Biochemist: An aspartate just ahead of two prolines marks an acidic loop on our target, a DUF3221 domain-containing protein from Bacillaceae.

The target sequence is: MKRVLSLILLVVILGACGQQNNSSNEEKHEGIIVNIEKGTSTGKYIILTLPSVENINISDKTRDELINLAQENDGVFYHVSQEKYEELGLEIGKRIVGYYSDVGESDPPVLLTDKIEVISQ

The starting minibinder, of 77 residues, is: MIEEIIRVAEKYRFRLEKVRFLKGIQMLKFRLRDENGESFLLAVMIDAKTKRPRGFFANSPKLSPVVRELRRRFLNQ

Structure prediction before any mutation:
Amino acid sequence: MKRVLSLILLVVILGACGQQNNSSNEEKHEGIIVNIEKGTSTGKYIILTLPSVENINISDKTRDELINLAQENDGVFYHVSQEKYEELGLEIGKRIVGYYSDVGESDPPVLLTDKIEVISQ
Amino acid sequence: MIEEIIRVAEKYRFRLEKVRFLKGIQMLKFRLRDENGESFLLAVMIDAKTKRPRGFFANSPKLSPVVRELRRRFLNQ
């Protein structure tokens, strides 16, 4: 039975995704900040991200519209202390990676993070 | 157990729209659109190890009956 080398490479790549990327894909989430608000009772910043904002004008959307987009497009929340918010310079349009250990019971889910990084554009 | 959860959601006229995977979680996302075009979202978060629900989300208090039934049938039983 002959197999084309390019077909074998494709199958190996698809099969290897579960092998190499399990912990990386299961432990982090990348997204672009589309909404920020400060929690009234906690003083923490509530950060909403989308994986992509291609073809989305976020400046003309309400909070509820952005939440609906995040529900439909695999978005997430983070709850960030004021100290981390200021340290990282978080603002709408920044791309971030959240490393998380658990997930809150909401949609969009809240990622309970160990670490957040801002990705250089 | 997931089939039973889907049947309860379907009893309340929800349809499974999407499954989202996160670390340790399968999130079953159900949608209901009423005759006025209003859209209701129900999400069931399944623990990937135990295969049992660990939480529920509803975007309207009108969904309290289905959330109560899901909690009664699948949490603590």
């Amino acid at each position: 039975m002959k197999r084309v080398l390019s077909l074998i490479l494709l199958v190996v790549i698809l099969g290897a995704c579960g092998q190499q990327n399990n912990s990386s894909n299961e432990e982090k989430h990348e997204g672009i900040i589309v909404n920020i608000e400060k929690g009234t009772s906690t003083g923490k910043y509530i950060i909403l991200t989308l994986p992509s904002v291609e073809n989305i004008n976020i400046s003309d959307k309400t909070r509820d519209e952005l939440i609906n987009l995040a529900q439909e497009n695999d978005g997430v929340f983070y709850h960030v202390s004021q100290e981390k918010y200021e340290e990282l310079g978080l603002e709408i349009g920044k791309r971030i990676v959240g490393y998380y250990s658990d997930v809150g019971e909401s949609d969009p889910p809240v990622l309970l993070t160990d670490k957040i990084e801002v990705i250089s554009q | 157990m997931i089939e039973e959860i889907i049947r309860v959601a379907e009893k309340y006229r929800f349809r499974l729209e999407k499954v989202r995977f996160l670390k340790g979680i399968q999130m079953l996302k159900f949608r209901l659109r009423d005759e006025n075009g209003e859209s209701f979202l129900l999400a069931v978060m399944i623990d990937a190890k135990t295969k049992r629900p660990r939480g529920f989300f509803a975007n309207s208090p009108k969904l309290s009956p289905v959330v109560r039934e899901l909690r009664r049938r699948f949490l603590n039983q």

How does it meet that aspartate?

Structural biologist: Its four strands face the loop, and its K29 pairs with the aspartate, target D107. Every structure and binding effect here comes from computation, not measurement.

Biochemist: The first step is F21Y, in the binder's first strand, where F21 makes no lasting target contact. Does this substitution tend to improve or spoil binding?

Structural biologist: It seems to do neither in the predictions. Tyrosine finds no steady partner either, so the starting sequence remains the working design.

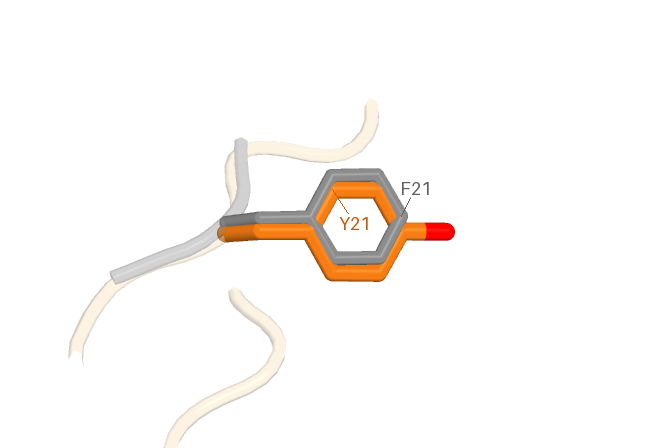
Binder F21Y, with the old side chain gray and the new one orange; target residues, blue in close-ups, are too distant to appear. These views use one predicted model apiece and draw its polar contacts as dashes; some don't hold up in repeat predictions, and the text doesn't count them.

Biochemist: I only have budget for variants that improve binding. The binder's loop residue K23 lies against target E27 and Y100, with a backbone hydrogen bond to Y100. Does K23L qualify?

Structural biologist: It doesn't; predicted binding falls sharply. Leucine keeps both neighbours and adds target S101, but the backbone bond moves to E27, and binder R20 loses its hydrogen bond to target H29. Lysine may better suit the acidic surroundings.

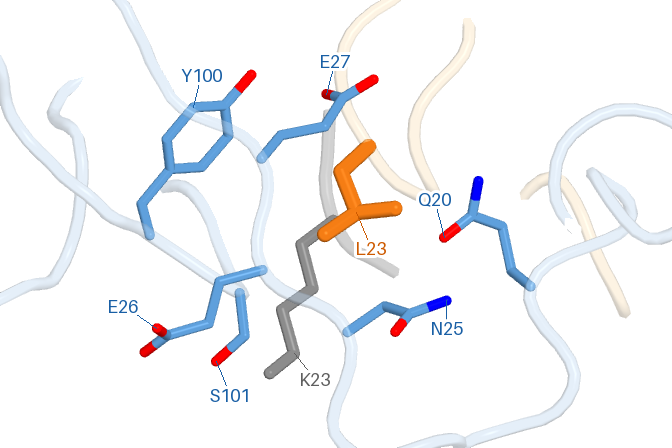
Binder K23L beside target E27, Y100 and S101.

Biochemist: Binder L22 rests on target V103 and P109, while A43 grazes target D107. Binder R54 bonds to target D102 and V103, and F57 covers target S106 and D107. Could L22I, A43K, R54Y and F57R together cost some grip?

Structural biologist: Yes, the predicted grip loosens greatly. No reliable pose emerges, so I can't divide the blame.

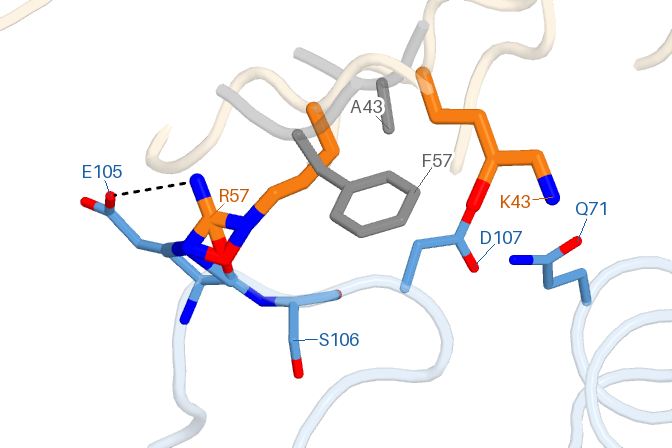
Binder F57R and A43K near target Q71, E105, S106 and D107.

Biochemist: Back to binder K23, against target E27 and Y100. Does K23P improve or spoil binding?

Structural biologist: It is predicted to spoil it badly. Proline keeps the backbone bond to Y100 but no longer nestles against it. Binder R20 also loses target H29, and binder L22 loses target V103. With leucine failing too, I infer that this loop benefits from lysine's reach and charge.

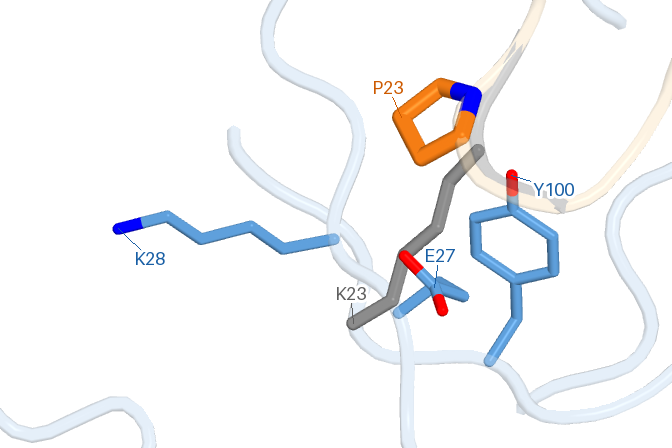
Binder K23P near target E27, K28 and Y100, with the old binder superposed on the new pose.

Biochemist: Next come K23L, K29S, R54K and F56V together. K23 touches target E27 and Y100, K29 bonds to target Q71 and D107, R54 to target D102 and V103, and F56 skims target E105. Does that earn a place in my budget?

Structural biologist: It doesn't; predicted binding drops steeply, without a trustworthy pose. K23L is already harmful alone, and serine cannot replace K29's salt bridge, which may add to the damage.

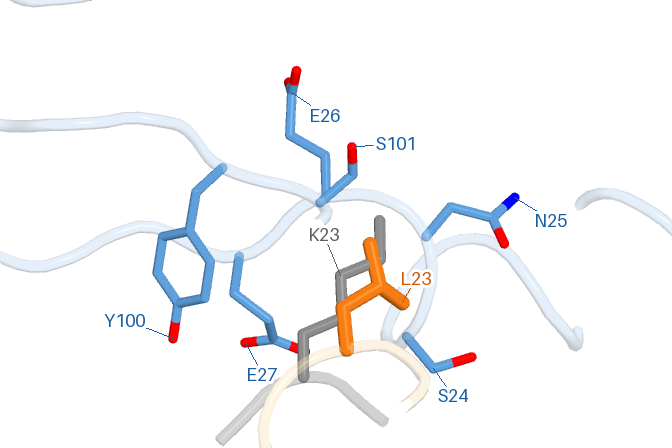
Binder K23L, one of the combined substitutions, near target E27, Y100 and S101.

Biochemist: R54, in the binder's fourth strand, forms a salt bridge with target D102 and a hydrogen bond to V103's backbone. Could R54H cost some grip?

Structural biologist: Yes, the modelled grip loosens. Histidine loses both bonds and only brushes target E105. It is probably too short, and too seldom charged, to replace arginine.

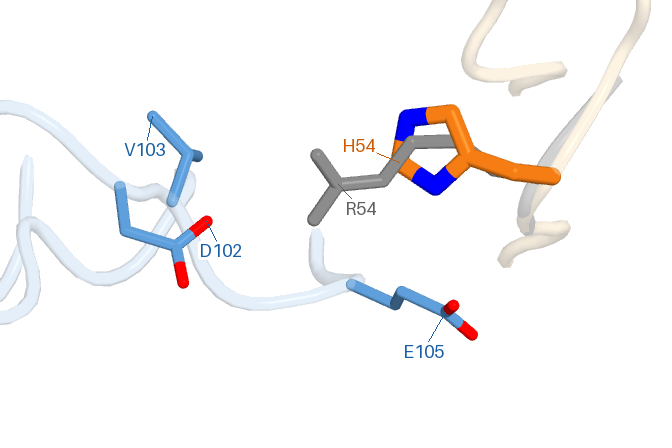
Binder R54H beside target D102, V103 and E105.

Biochemist: L22, in the binder's first strand, sits on target V103 and P109. Does L22A help or hurt?

Structural biologist: It hurts predicted binding severely, leaving no dependable pose. Alanine is presumably too small to cover this hydrophobic patch.

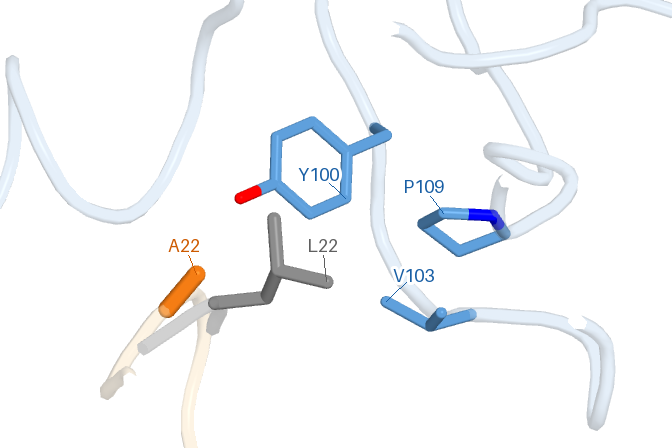
Binder L22A superposed on the earlier pose, with target Y100, V103 and P109.

Biochemist: K29, in the binder's second strand, pairs with target D107 and hydrogen-bonds to Q71's backbone. Does K29E qualify for funding?

Structural biologist: No; computed binding goes far down, and the pose is uncertain. The likely cause is that glutamate turns attraction to D107 into repulsion and cannot donate that hydrogen bond.

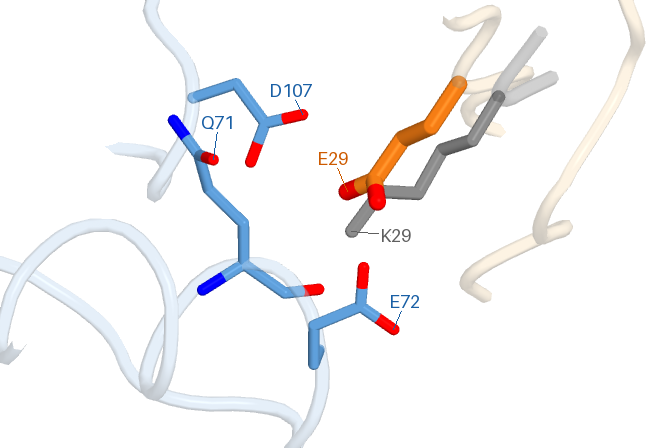
Binder K29E near target Q71, E72 and D107.

Biochemist: Binder I25, in the same strand, leans on target V103. Could I25V weaken the grip?

Structural biologist: No, the predicted grip tightens, and I25V enters the working design. Valine still meets V103. Binder A43 now settles against target D107, and binder R54 and F57 against target E105, though binder M45 leaves target G104. Removing a methylene may let the sheet sit closer.

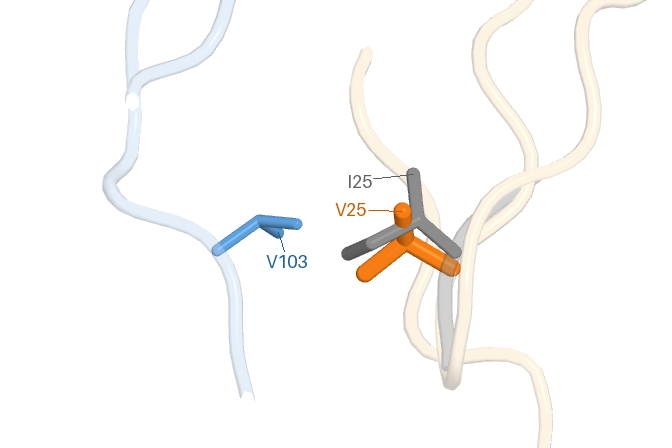
Binder I25V beside target V103, with the old binder superposed on the new pose.

Biochemist: Binder K18 and R20 form salt bridges with target D74, K29 with target D107, and R54 with target D102 and E105. Do K18Y, R20K, K29S and R54Y together improve or spoil binding?

Structural biologist: They spoil predicted binding badly, and no convincing pose remains. Removing three positive charges opposite an acidic surface is a plausible cause, though no single substitution is isolated.

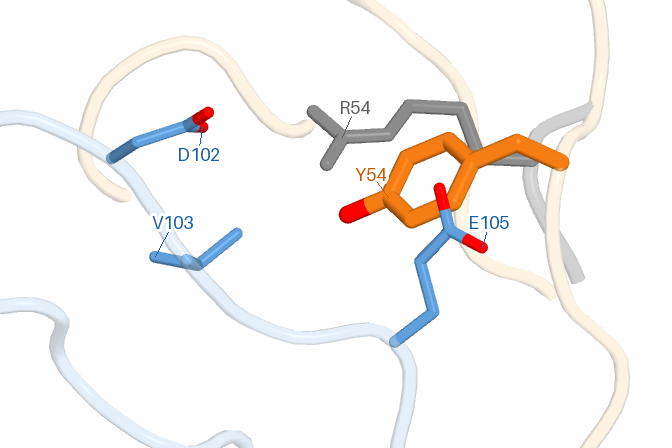
Binder R54Y superposed on the earlier pose, with target D102, V103 and E105.

Biochemist: M27, in the binder's second strand, lies against target D107. Is M27R worth paying for?

Structural biologist: No; predicted binding is about flat, so methionine stays. Arginine gains a salt bridge to D107 and a bond to target Q71's backbone. But the pose shifts: binder K29 trades target Q71 for E72, and binder R20 loses target G75 and P109. Gains and losses seem to cancel.

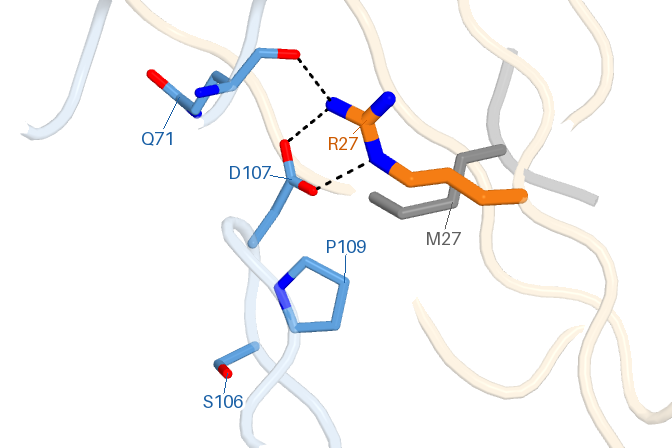
Binder M27R among target Q71, S106, D107 and P109.

Biochemist: Now take L22I, R31Y, M45Q and F57A. L22 touches target V103 and P109, R31 pairs with target E72, M45 meets target V103 and E105, and F57 spans target E105 to D107. Could these cost some grip?

Structural biologist: Yes, the modelled grip loosens greatly, and the binder shifts. Its I22 meets target Y100 and V103, its Y31 hydrogen-bonds to target E72, and its Q45 to the backbone of target G104 and E105. Binder A57 hardly reaches the loop. The new hydrogen bonds apparently cannot repay the lost packing and salt bridge.

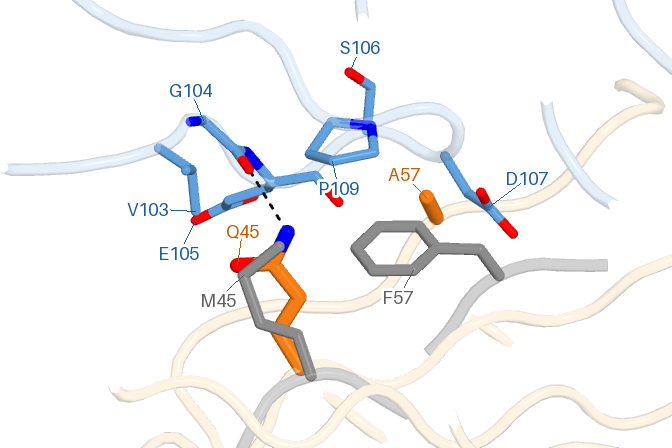
Binder M45Q and F57A along target V103 to D107 and P109.

Biochemist: Binder K18 pairs with target D74, V25 touches target V103, M27 touches target D107, and K51 has no regular partner. Do K18Y, V25D, M27F and K51H together help or harm?

Structural biologist: They do great harm to predicted binding, with no pose I can trust. Placing a charge against hydrophobic V103 and losing a salt bridge to D74 could both contribute.

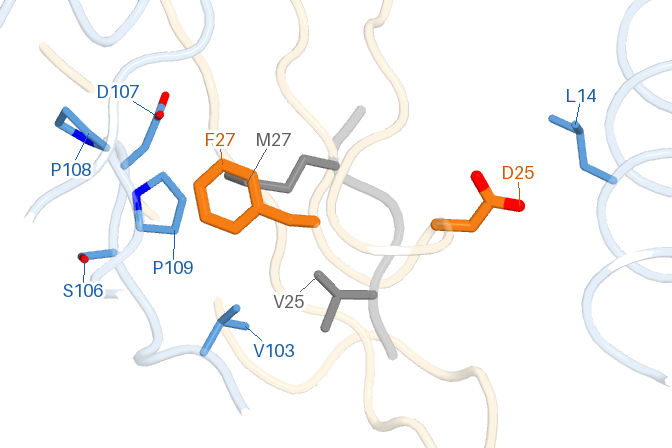
Binder M27F and V25D superposed on the earlier pose, near target V103, D107 and P109.

Biochemist: Binder F21 still has no stable target contact. Does F21N make my budget?

Structural biologist: It doesn't; predicted binding goes down. Asparagine finds no partner either, while binder A43, M45 and R54 lose packing against target D107, V103 and E105, respectively. Since tyrosine is tolerated, an aromatic residue may support the strand better.

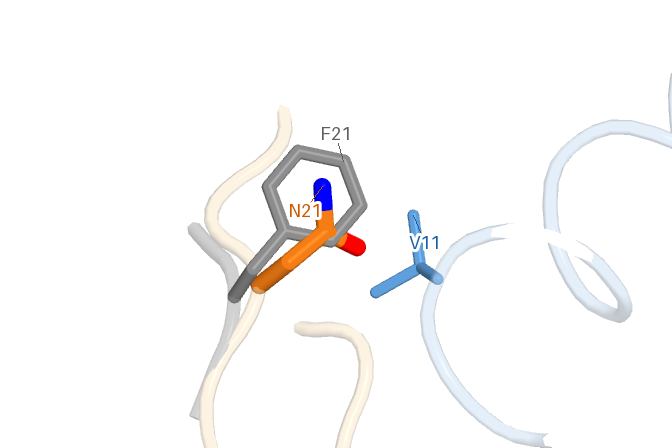
Binder F21N near target V11, with the old binder superposed on the new pose.

Biochemist: F57, in the binder's fourth strand, lies across target E105, S106 and D107. Could F57R cost some grip?

Structural biologist: Yes, the predicted grip slackens a great deal. Arginine bonds to E105's backbone but lies against only S106, with no salt bridge. This stretch seems to prefer a flat ring despite its acidity.

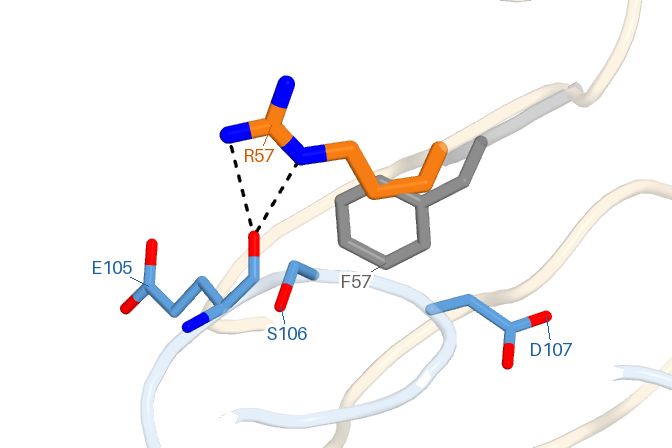
Binder F57R against target E105, S106 and D107.

Biochemist: Does replacing that same ring with glutamine, F57Q, improve or spoil binding?

Structural biologist: It spoils predicted binding severely. Glutamine makes the same contacts as arginine, and binder E17 comes close to the like-charged target E72. Both polar replacements point to the lost ring as the likely problem.

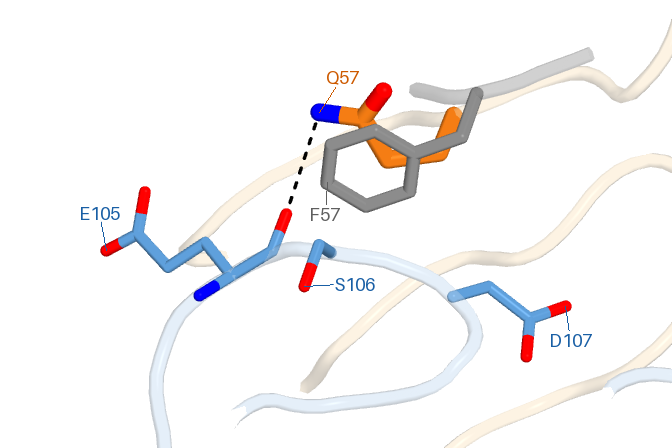
Binder F57Q against target E105, S106 and D107.

Biochemist: Consider I2V and A9L in the binder's first helix, with F21Y in its first strand and N76G near its tail. None of the old residues touches the target consistently. Does this set qualify?

Structural biologist: It qualifies; predicted binding goes up, and all four join the working design. V2 grazes target L10, Y21 brushes target A16 and Q20, and L9 and G76 have no steady partners. Binder Q26 now rests on target C17. The target's helix may fit better, but such light contacts explain little, and no one substitution can take the credit.

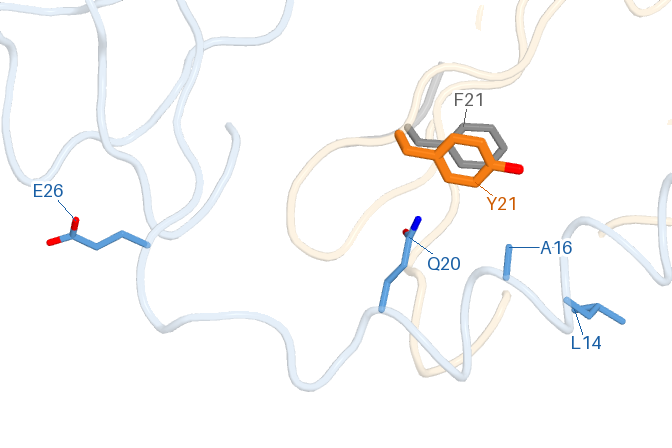
Binder F21Y near target L14, A16, Q20 and E26.

Biochemist: A43, in the binder's third strand, sits against target D107. Could A43Y loosen the grip?

Structural biologist: Yes, the computed grip loosens. Tyrosine keeps that contact and adds a hydrogen bond to D107, but binder R20, V25 and K29 lose their links to target H29, V103 and Q71, respectively. Its bulk probably disturbs the neighbouring fit.

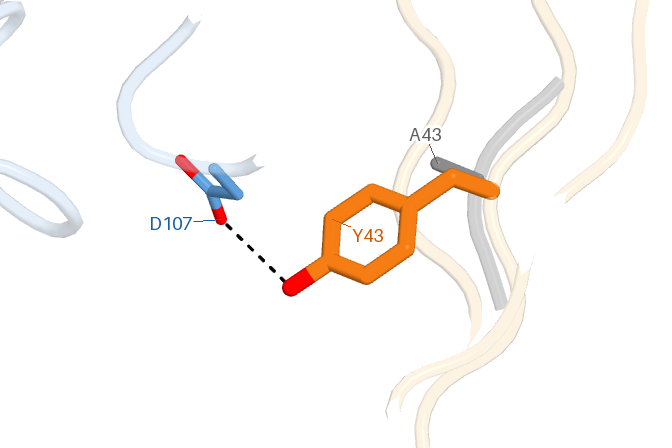
Binder A43Y beside target D107, with the old binder superposed on the new pose.

Biochemist: Which design comes out best overall?

Structural biologist: The one carrying I2V, A9L, F21Y, I25V and N76G. It is predicted to bind far better than the start, with a confidently modelled interface.

Its sequence is: MVEEIIRVLEKYRFRLEKVRYLKGVQMLKFRLRDENGESFLLAVMIDAKTKRPRGFFANSPKLSPVVRELRRRFLGQ

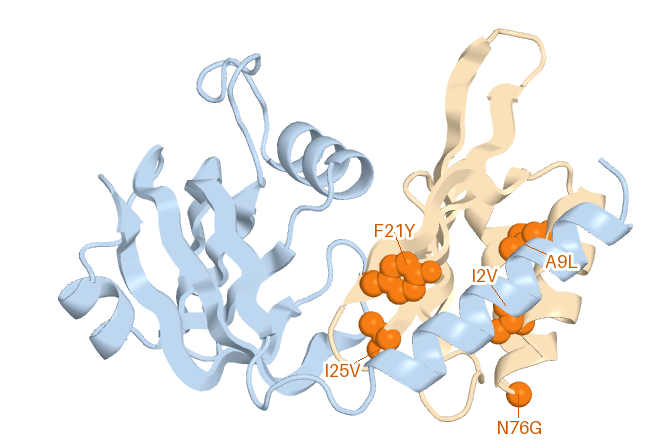
The final complex, with the target pale blue, the binder pale orange and side chains that differ from the start as orange spheres.

Biochemist: So what does this target want from a binder?

Structural biologist: The predictions favor long, positive side chains facing its acids: binder K18 and R20 at target D74, K29 at target D107, R31 at target E72, and R54 at target D102 and E105. They also favor keeping binder K23 beside target E27 and Y100.

Among those charges, they favor a close hydrophobic fit: binder L22 on target V103 and P109, V25 and M45 on target V103, a small A43 at target D107, and the F57 ring across target E105 to D107. An aromatic at binder position 21 is preferred to asparagine.

They disfavor negative charge opposite target D107, shrinking binder L22 or R54, making F57 polar, and gaining a hydrogen bond at the expense of the surrounding fit.